# Substitutions in a minibinder against a Rhizobium HicB family antitoxin

The starting design was a helical minibinder of 88 residues, set against the C-terminal part of a HicB family antitoxin from a Rhizobium toxin-antitoxin system. Nothing was measured at the bench: all structures and binding outcomes are a model's predictions.

Target sequence: MNAVTIQIPDDMHESVKAIAAEKGVDVATLLIDVTESIIREHDAEMRFRKRAEFGAGHDDEALALLRRK

Starting design: SLIQNVLRAAAELMGKLDDPKASKEQIKEAFDNAVDAIAAVAKNVPDRAIVQFALNGVYPLLVRSEELEVDADYEKLERLFEEYKPPQ

This is the structural model for those sequences.
């Protein structure tokens, strides 16, 4: 486990505390949840990009599949 | 964002396709959601290349869904592929 320390403006700190309180969590938990979301979204994007590279140039094949019903 | 919705719906569809416990109805629902997300991009984003990219990413998932004989509604997806097909 590692610690990351950041300095943020007072207004930003107050806003993050208010958002965390609204959600019923502390700031550390809020930031962990956001960090997990960032990682998950990046992973989904990278997976999709690889599938798009593989899928490129198959438009006629896609139409053939879609029209078989 | 609309693009993030496509990524999210595609990830959900991939997850259902890889899950041996997922039902055909669960896969159909995830497929339809992915198509709807792409349709929303096509309706609201003027960049043709973004829609083509999204369709390219869905093609492998379409192949897998067909192999599993999922009874998805292909009408909307067919129109998207036909409309955004590159010129010959």
């Amino acid at each position: 486990m590692n610690a990351v320390t950041i300095q943020i403006p007072d207004d930003m700190h107050e806003s993050v505390k208010a958002i965390a309180a609204e959600k019923g969590v502390d700031v550390a938990t809020l930031l962990i949840d956001v960090t997990e979301s960032i990682i998950r979204e990046h992973d989904a994007e990278m997976r999709f990009r690889k599938r798009a590279e593989f899928g490129a140039g198959h438009d006629d094949e896609a139409l053939a599949l879609l029209r078989r019903k | 964002s609309l693009i993030q919705n496509v990524l999210r719906a595609a990830a959900e569809l991939m997850g259902k396709l890889d899950d041996p416990k997922a039902s055909k109805e669960q896969i159909k629902e995830a497929f339809d959601n992915a198509v709807d997300a792409i349709a929303a991009v096509a309706k609201n984003v003027p960049d043709r290349a973004i829609v083509q990219f999204a369709l390219n990413g869905v093609y492998p998932l379409l192949v897998r869904s067909e192999e599993l004989e999922v009874d998805a509604d292909y009408e909307k997806l067919e129109r998207l592929f036909e409309e955004y097909k590159p010129p010959q």

Helix 1 of the binder lay over target Phe48, which it met through Val6, Leu7 and Ala10. Helix 3 ran along the target from Phe48, past Gly55, to Leu66. Helix 4 covered target Leu63 and Leu66 and presented acidic side chains to target Arg67. Each step made one substitution in the template, the best design up to that point.

## Step 1: Glu78Ala

Glu78Ala, in binder helix 4, was predicted to be damaging. The glutamate had rested against target Leu66 and Arg67 and formed a salt bridge with the arginine. With alanine, the model could not place the binder reliably. Loss of the charge pair is a plausible cause, and the starting design remained the template.

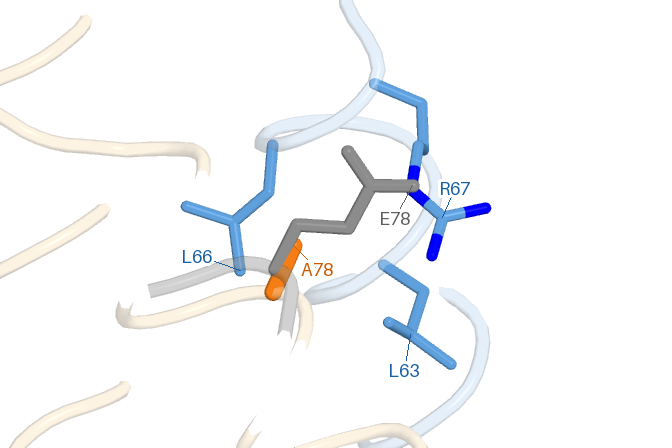
Glu78Ala beside target Leu63, Leu66 and Arg67, with the old side chain in gray, the new one in orange and target residues in blue. Only one of the repeated predictions is pictured each time, with dashes for its possible hydrogen bonds; some don't hold up in repeat predictions, and the text doesn't count them.

## Step 2: Gly57Gln

Gly57Gln, in helix 3, made the design far less likely to bind, by the model, and was dropped. The glycine had only grazed target Phe48, Arg51 and Ala52, and the variant had no dependable binding geometry. Glycine lets helices approach closely, so there may have been no room for a glutamine side chain.

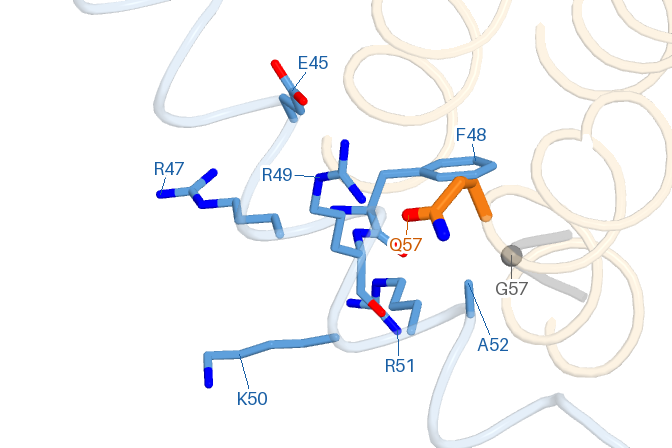
Gly57Gln, overlaid on the template's pose, with target Glu45 and Arg47 through Ala52.

## Step 3: Glu78Trp

The model judged Glu78Trp damaging, and the template stood. Tryptophan offered a large surface near target Leu66 but could not reproduce the glutamate's salt bridge to target Arg67, and the resulting complex was uncertain. As with alanine, the missing negative charge may have mattered more than side-chain size.

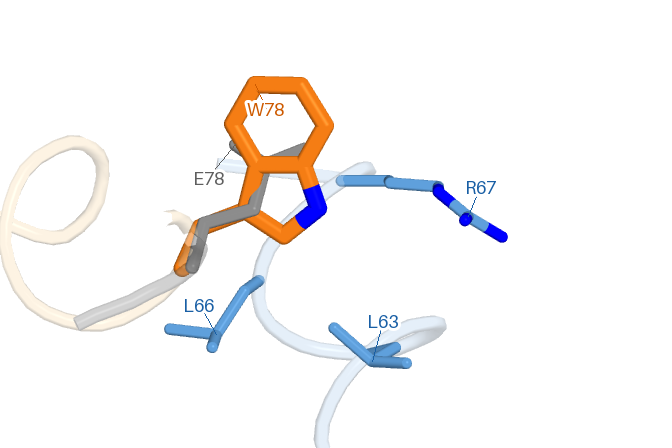
Glu78Trp with target Leu63, Leu66 and Arg67.

## Step 4: Met14Glu

Met14Glu, in helix 1, was predicted to be strongly advantageous and entered the template. Methionine had leaned on target Arg51, whereas glutamate formed salt bridges with target Arg47 and Arg51. Elsewhere, binder Arg8 paired with target Glu41, and the backbone of binder Gly57 gained a hydrogen bond to target Arg51. An acid suits this basic patch, although the gain could also have come from removing a methionine that fitted it poorly.

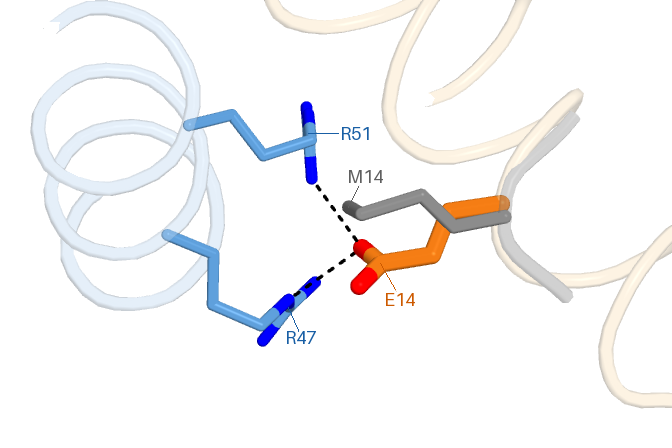
Met14Glu next to target Arg47 and Arg51.

## Step 5: Phe53Val

With Phe53Val in helix 3, predicted binding became less likely, so phenylalanine was retained. Its ring had lain against target Phe48, Arg49 and Ala52, while valine made only marginal contact with Phe48 and Ala52. The shorter side chain probably left this part of the interface underfilled.

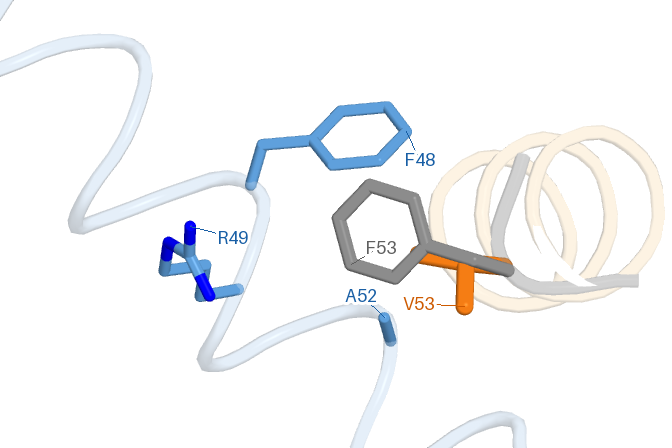
Phe53Val with target Phe48, Arg49 and Ala52.

## Step 6: Leu62Phe

Leu62Phe, also in helix 3, was computed to be severely damaging and was not kept. Leucine had nestled among target Ala62, Leu65 and Leu66, but phenylalanine held no consistent contact with the target. Binder Glu14 and Val58 gained packing against target Arg47 and Phe48, respectively, while the salt bridge to target Glu41 and contacts with target Gly55 and Ala56 were lost. The rigid ring apparently did not fit the leucine's site and shifted the binder.

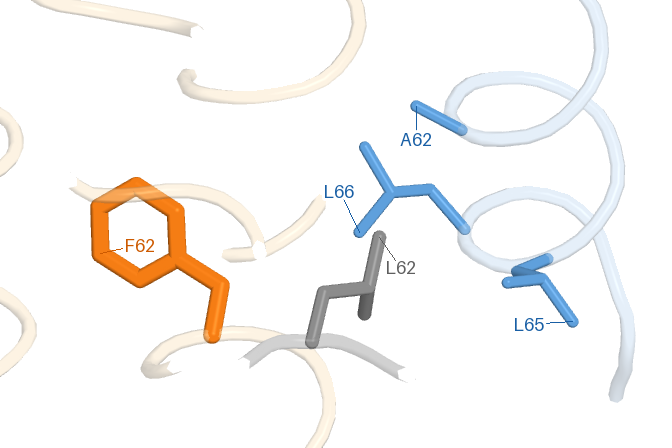
Leu62Phe near target Ala62, Leu65 and Leu66.

## Step 7: Glu78Val

By the model, Glu78Val left the design much less likely to bind, and the template was unchanged. Valine touched target Leu63 in place of Leu66 and Arg67, giving up the salt bridge. Distant contacts also moved: binder Tyr59 gained a hydrogen bond to the backbone of target Gly55 but left target Glu61, and binder Arg8 parted from target Glu41. Small, aromatic and branched replacements had now all fared worse, suggesting a need for the acid.

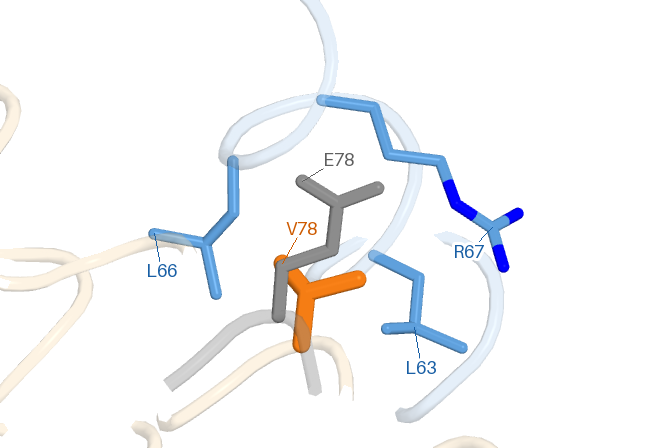
Glu78Val alongside target Leu63, Leu66 and Arg67.

## Step 8: Tyr59Arg

Tyr59Arg, in helix 3, was predicted to be highly damaging and was set aside. Tyrosine had spanned target Gly55, His58, Glu61 and Ala62, around the loop between two target helices. The arginine variant yielded no trustworthy arrangement of the complex. A flat ring probably suited this surface better than a flexible cation, despite the nearby target glutamate.

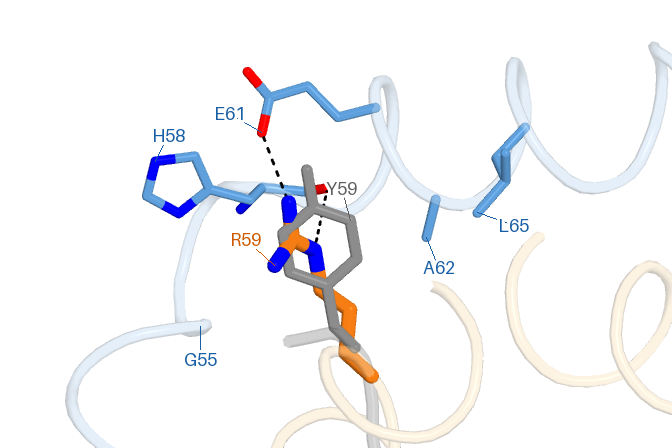
Tyr59Arg with target Gly55, His58, Glu61, Ala62 and Leu65.

## Step 9: Glu66Arg

The charge reversal Glu66Arg, in helix 3, made binding more likely in the model and was carried forward with Met14Glu. Glutamate had simply rested on target Leu65. Arginine kept that contact, added packing against target Arg68, and hydrogen-bonded to the backbone of target Leu65, Leu66 and Arg68. Carbonyl groups exposed at the end of a helix are good partners for arginine, and these bonds seem to have outweighed repulsion from target Arg68.

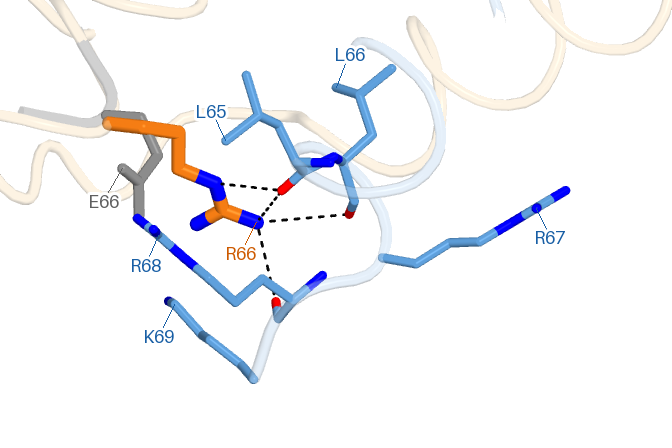
Glu66Arg beside target Leu65, Leu66, Arg67, Arg68 and Lys69.

## Step 10: Leu7Tyr

Leu7Tyr, in helix 1, was predicted to be advantageous and joined Met14Glu/Glu66Arg in the template. Tyrosine preserved the leucine's contacts with target Glu45 and Phe48 and also reached target Ala44. Binder Gln4 now lay against target Glu41 and hydrogen-bonded to its backbone. The larger ring may have seated helix 1 more fully along the target helix.

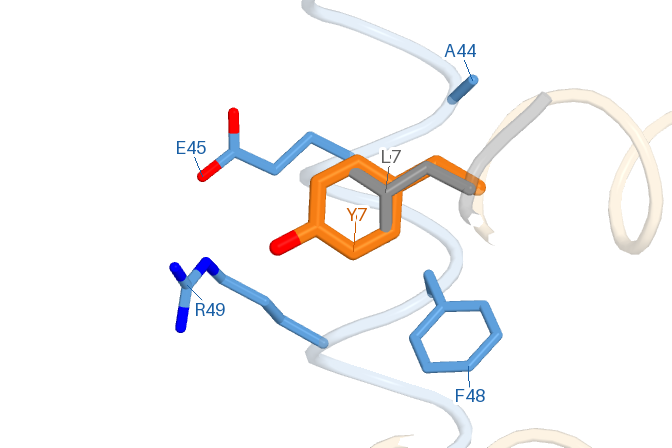
Leu7Tyr with target Ala44, Glu45, Phe48 and Arg49.

## Step 11: Asn56Val

Asn56Val, in helix 3, sharply lowered the modelled likelihood of binding and was discarded. Both side chains sat against target Ala52, Gly55 and Ala56, so the contacts did not explain the result. A residue branched close to the backbone may be awkward where the chains come so near each other.

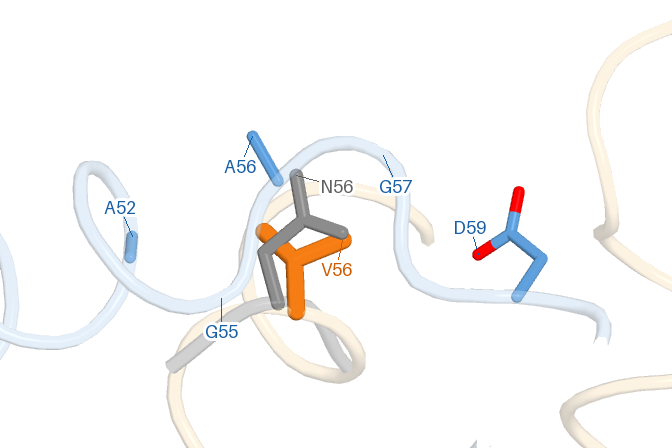
Asn56Val near target Ala52, Gly55, Ala56, Gly57 and Asp59.

## Step 12: Ala54Ser

Ala54Ser, in helix 3, was predicted to be tolerated, with no gain that would change the template. Alanine and serine alike only brushed target Phe48. At the margin of the interface, the added hydroxyl presumably had little to engage or disturb.

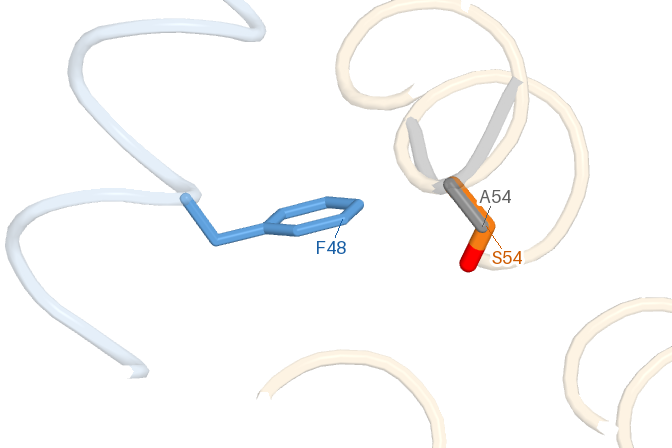
Ala54Ser next to target Phe48.

## Step 13: Leu61Phe

After Leu61Phe, in helix 3, the model found the design about as likely to bind as before, and leucine stayed. Either residue lay against target Arg51. Binder Gly57 lost its backbone hydrogen bond to that arginine, and binder Val63 lost touch with target Leu65, with little net effect. This position appeared more accommodating of a ring than neighbouring position 62.

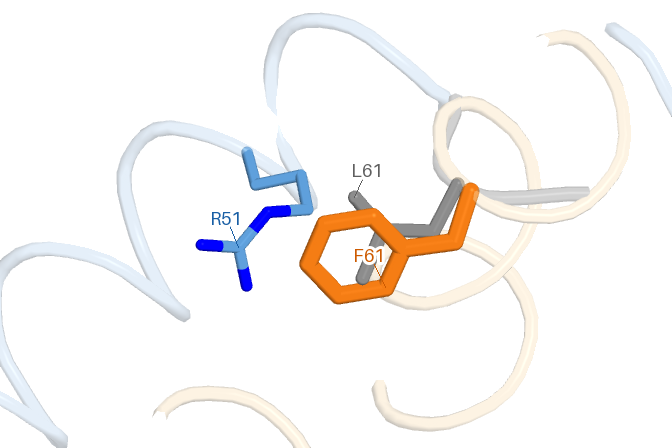
Leu61Phe with target Arg51.

## Step 14: Val63Phe

The prediction for Val63Phe, in helix 3, was strongly damaging, and the template kept valine. Phenylalanine still met target Leu65, but binder Pro60 moved from target Gly55 to Phe54, binder Leu62 left target Ala62, and binder Lys85 lost its salt bridge with target Asp60. The extra bulk probably pushed nearby parts of the interface out of position.

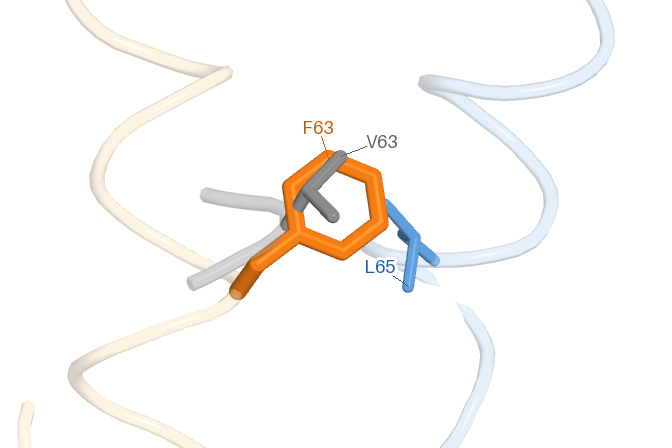
Val63Phe beside target Leu65.

## Step 15: Pro60Trp

Pro60Trp, in helix 3, was tolerated in the model but was not adopted. Proline had contacted target Arg51 and Gly55, whereas tryptophan lay on target Phe54 and hydrogen-bonded to its backbone. The new interactions may have roughly compensated for the old ones.

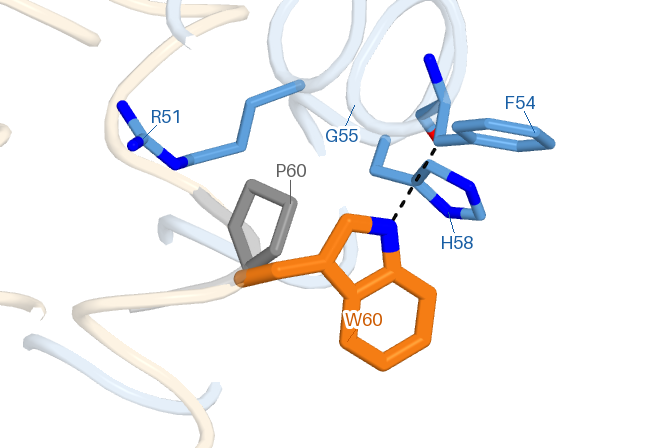
Pro60Trp with target Arg51, Phe54, Gly55 and His58.

## Step 16: Glu14Pro

Glu14Pro, in helix 1, left the predicted likelihood of binding essentially unchanged, and glutamate remained in the template. Proline gave up the salt bridges to target Arg47 and Arg51 and scarcely reached the latter. The hydrogen bond from binder Gly57 to target Arg51 and the contact of binder Val63 with target Leu65 also disappeared. The contacts did not account for this tolerance, which suggests that the gain in step 4 owed much to removing methionine.

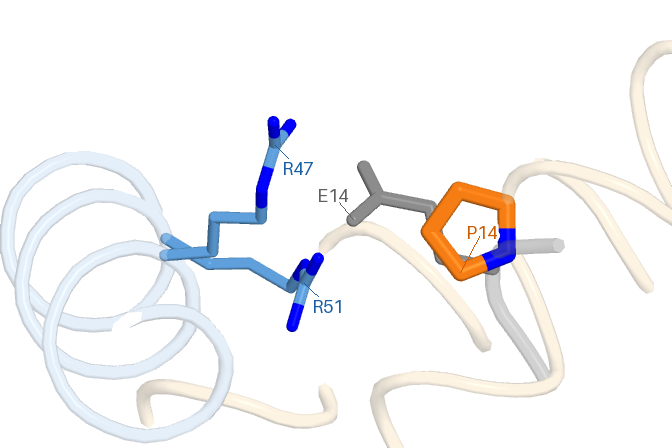
Glu14Pro near target Arg47 and Arg51.

## The Leu7Tyr/Met14Glu/Glu66Arg design

The best design of the series carried Leu7Tyr/Met14Glu/Glu66Arg. By the model, it was far more likely to bind than the starting design, and its interface was predicted with confidence.

Final design: SLIQNVYRAAAELEGKLDDPKASKEQIKEAFDNAVDAIAAVAKNVPDRAIVQFALNGVYPLLVRSRELEVDADYEKLERLFEEYKPPQ

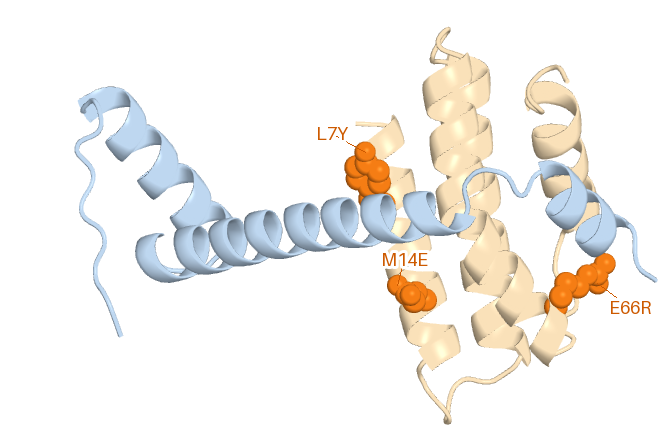
The whole final complex, with the target in pale blue, the binder in pale orange and the Leu7Tyr/Met14Glu/Glu66Arg side chains as orange spheres.

## What the predictions favor against this target

The predictions favored a binder that covers the hydrophobic surfaces around target Phe48 and Leu66 and fits closely over the loop between them. Aromatic residues at binder positions 7 and 53 suited the Phe48 surface, and binder Tyr59 suited the loop region. Toward target Leu65 and Leu66, the aliphatic binder residues Leu62 and Val63 were preferred to phenylalanine. Binder Tyr74, Leu77 and Phe81 also lay there but were not varied.

Among polar residues, the model favored an acid at binder position 78 facing target Arg67, arginine at 66 to engage the backbone at the end of the target helix, and asparagine at 56. At binder position 14, glutamate was much better than methionine, although proline served about as well.

Binder positions 54, 60 and 61 each tolerated the one replacement tried. The changes to avoid in the binder, on these predictions, were removing the acid at 78, shrinking Phe53, exchanging Tyr59 for arginine, placing valine at 56, and adding bulk at Gly57, Leu62 or Val63.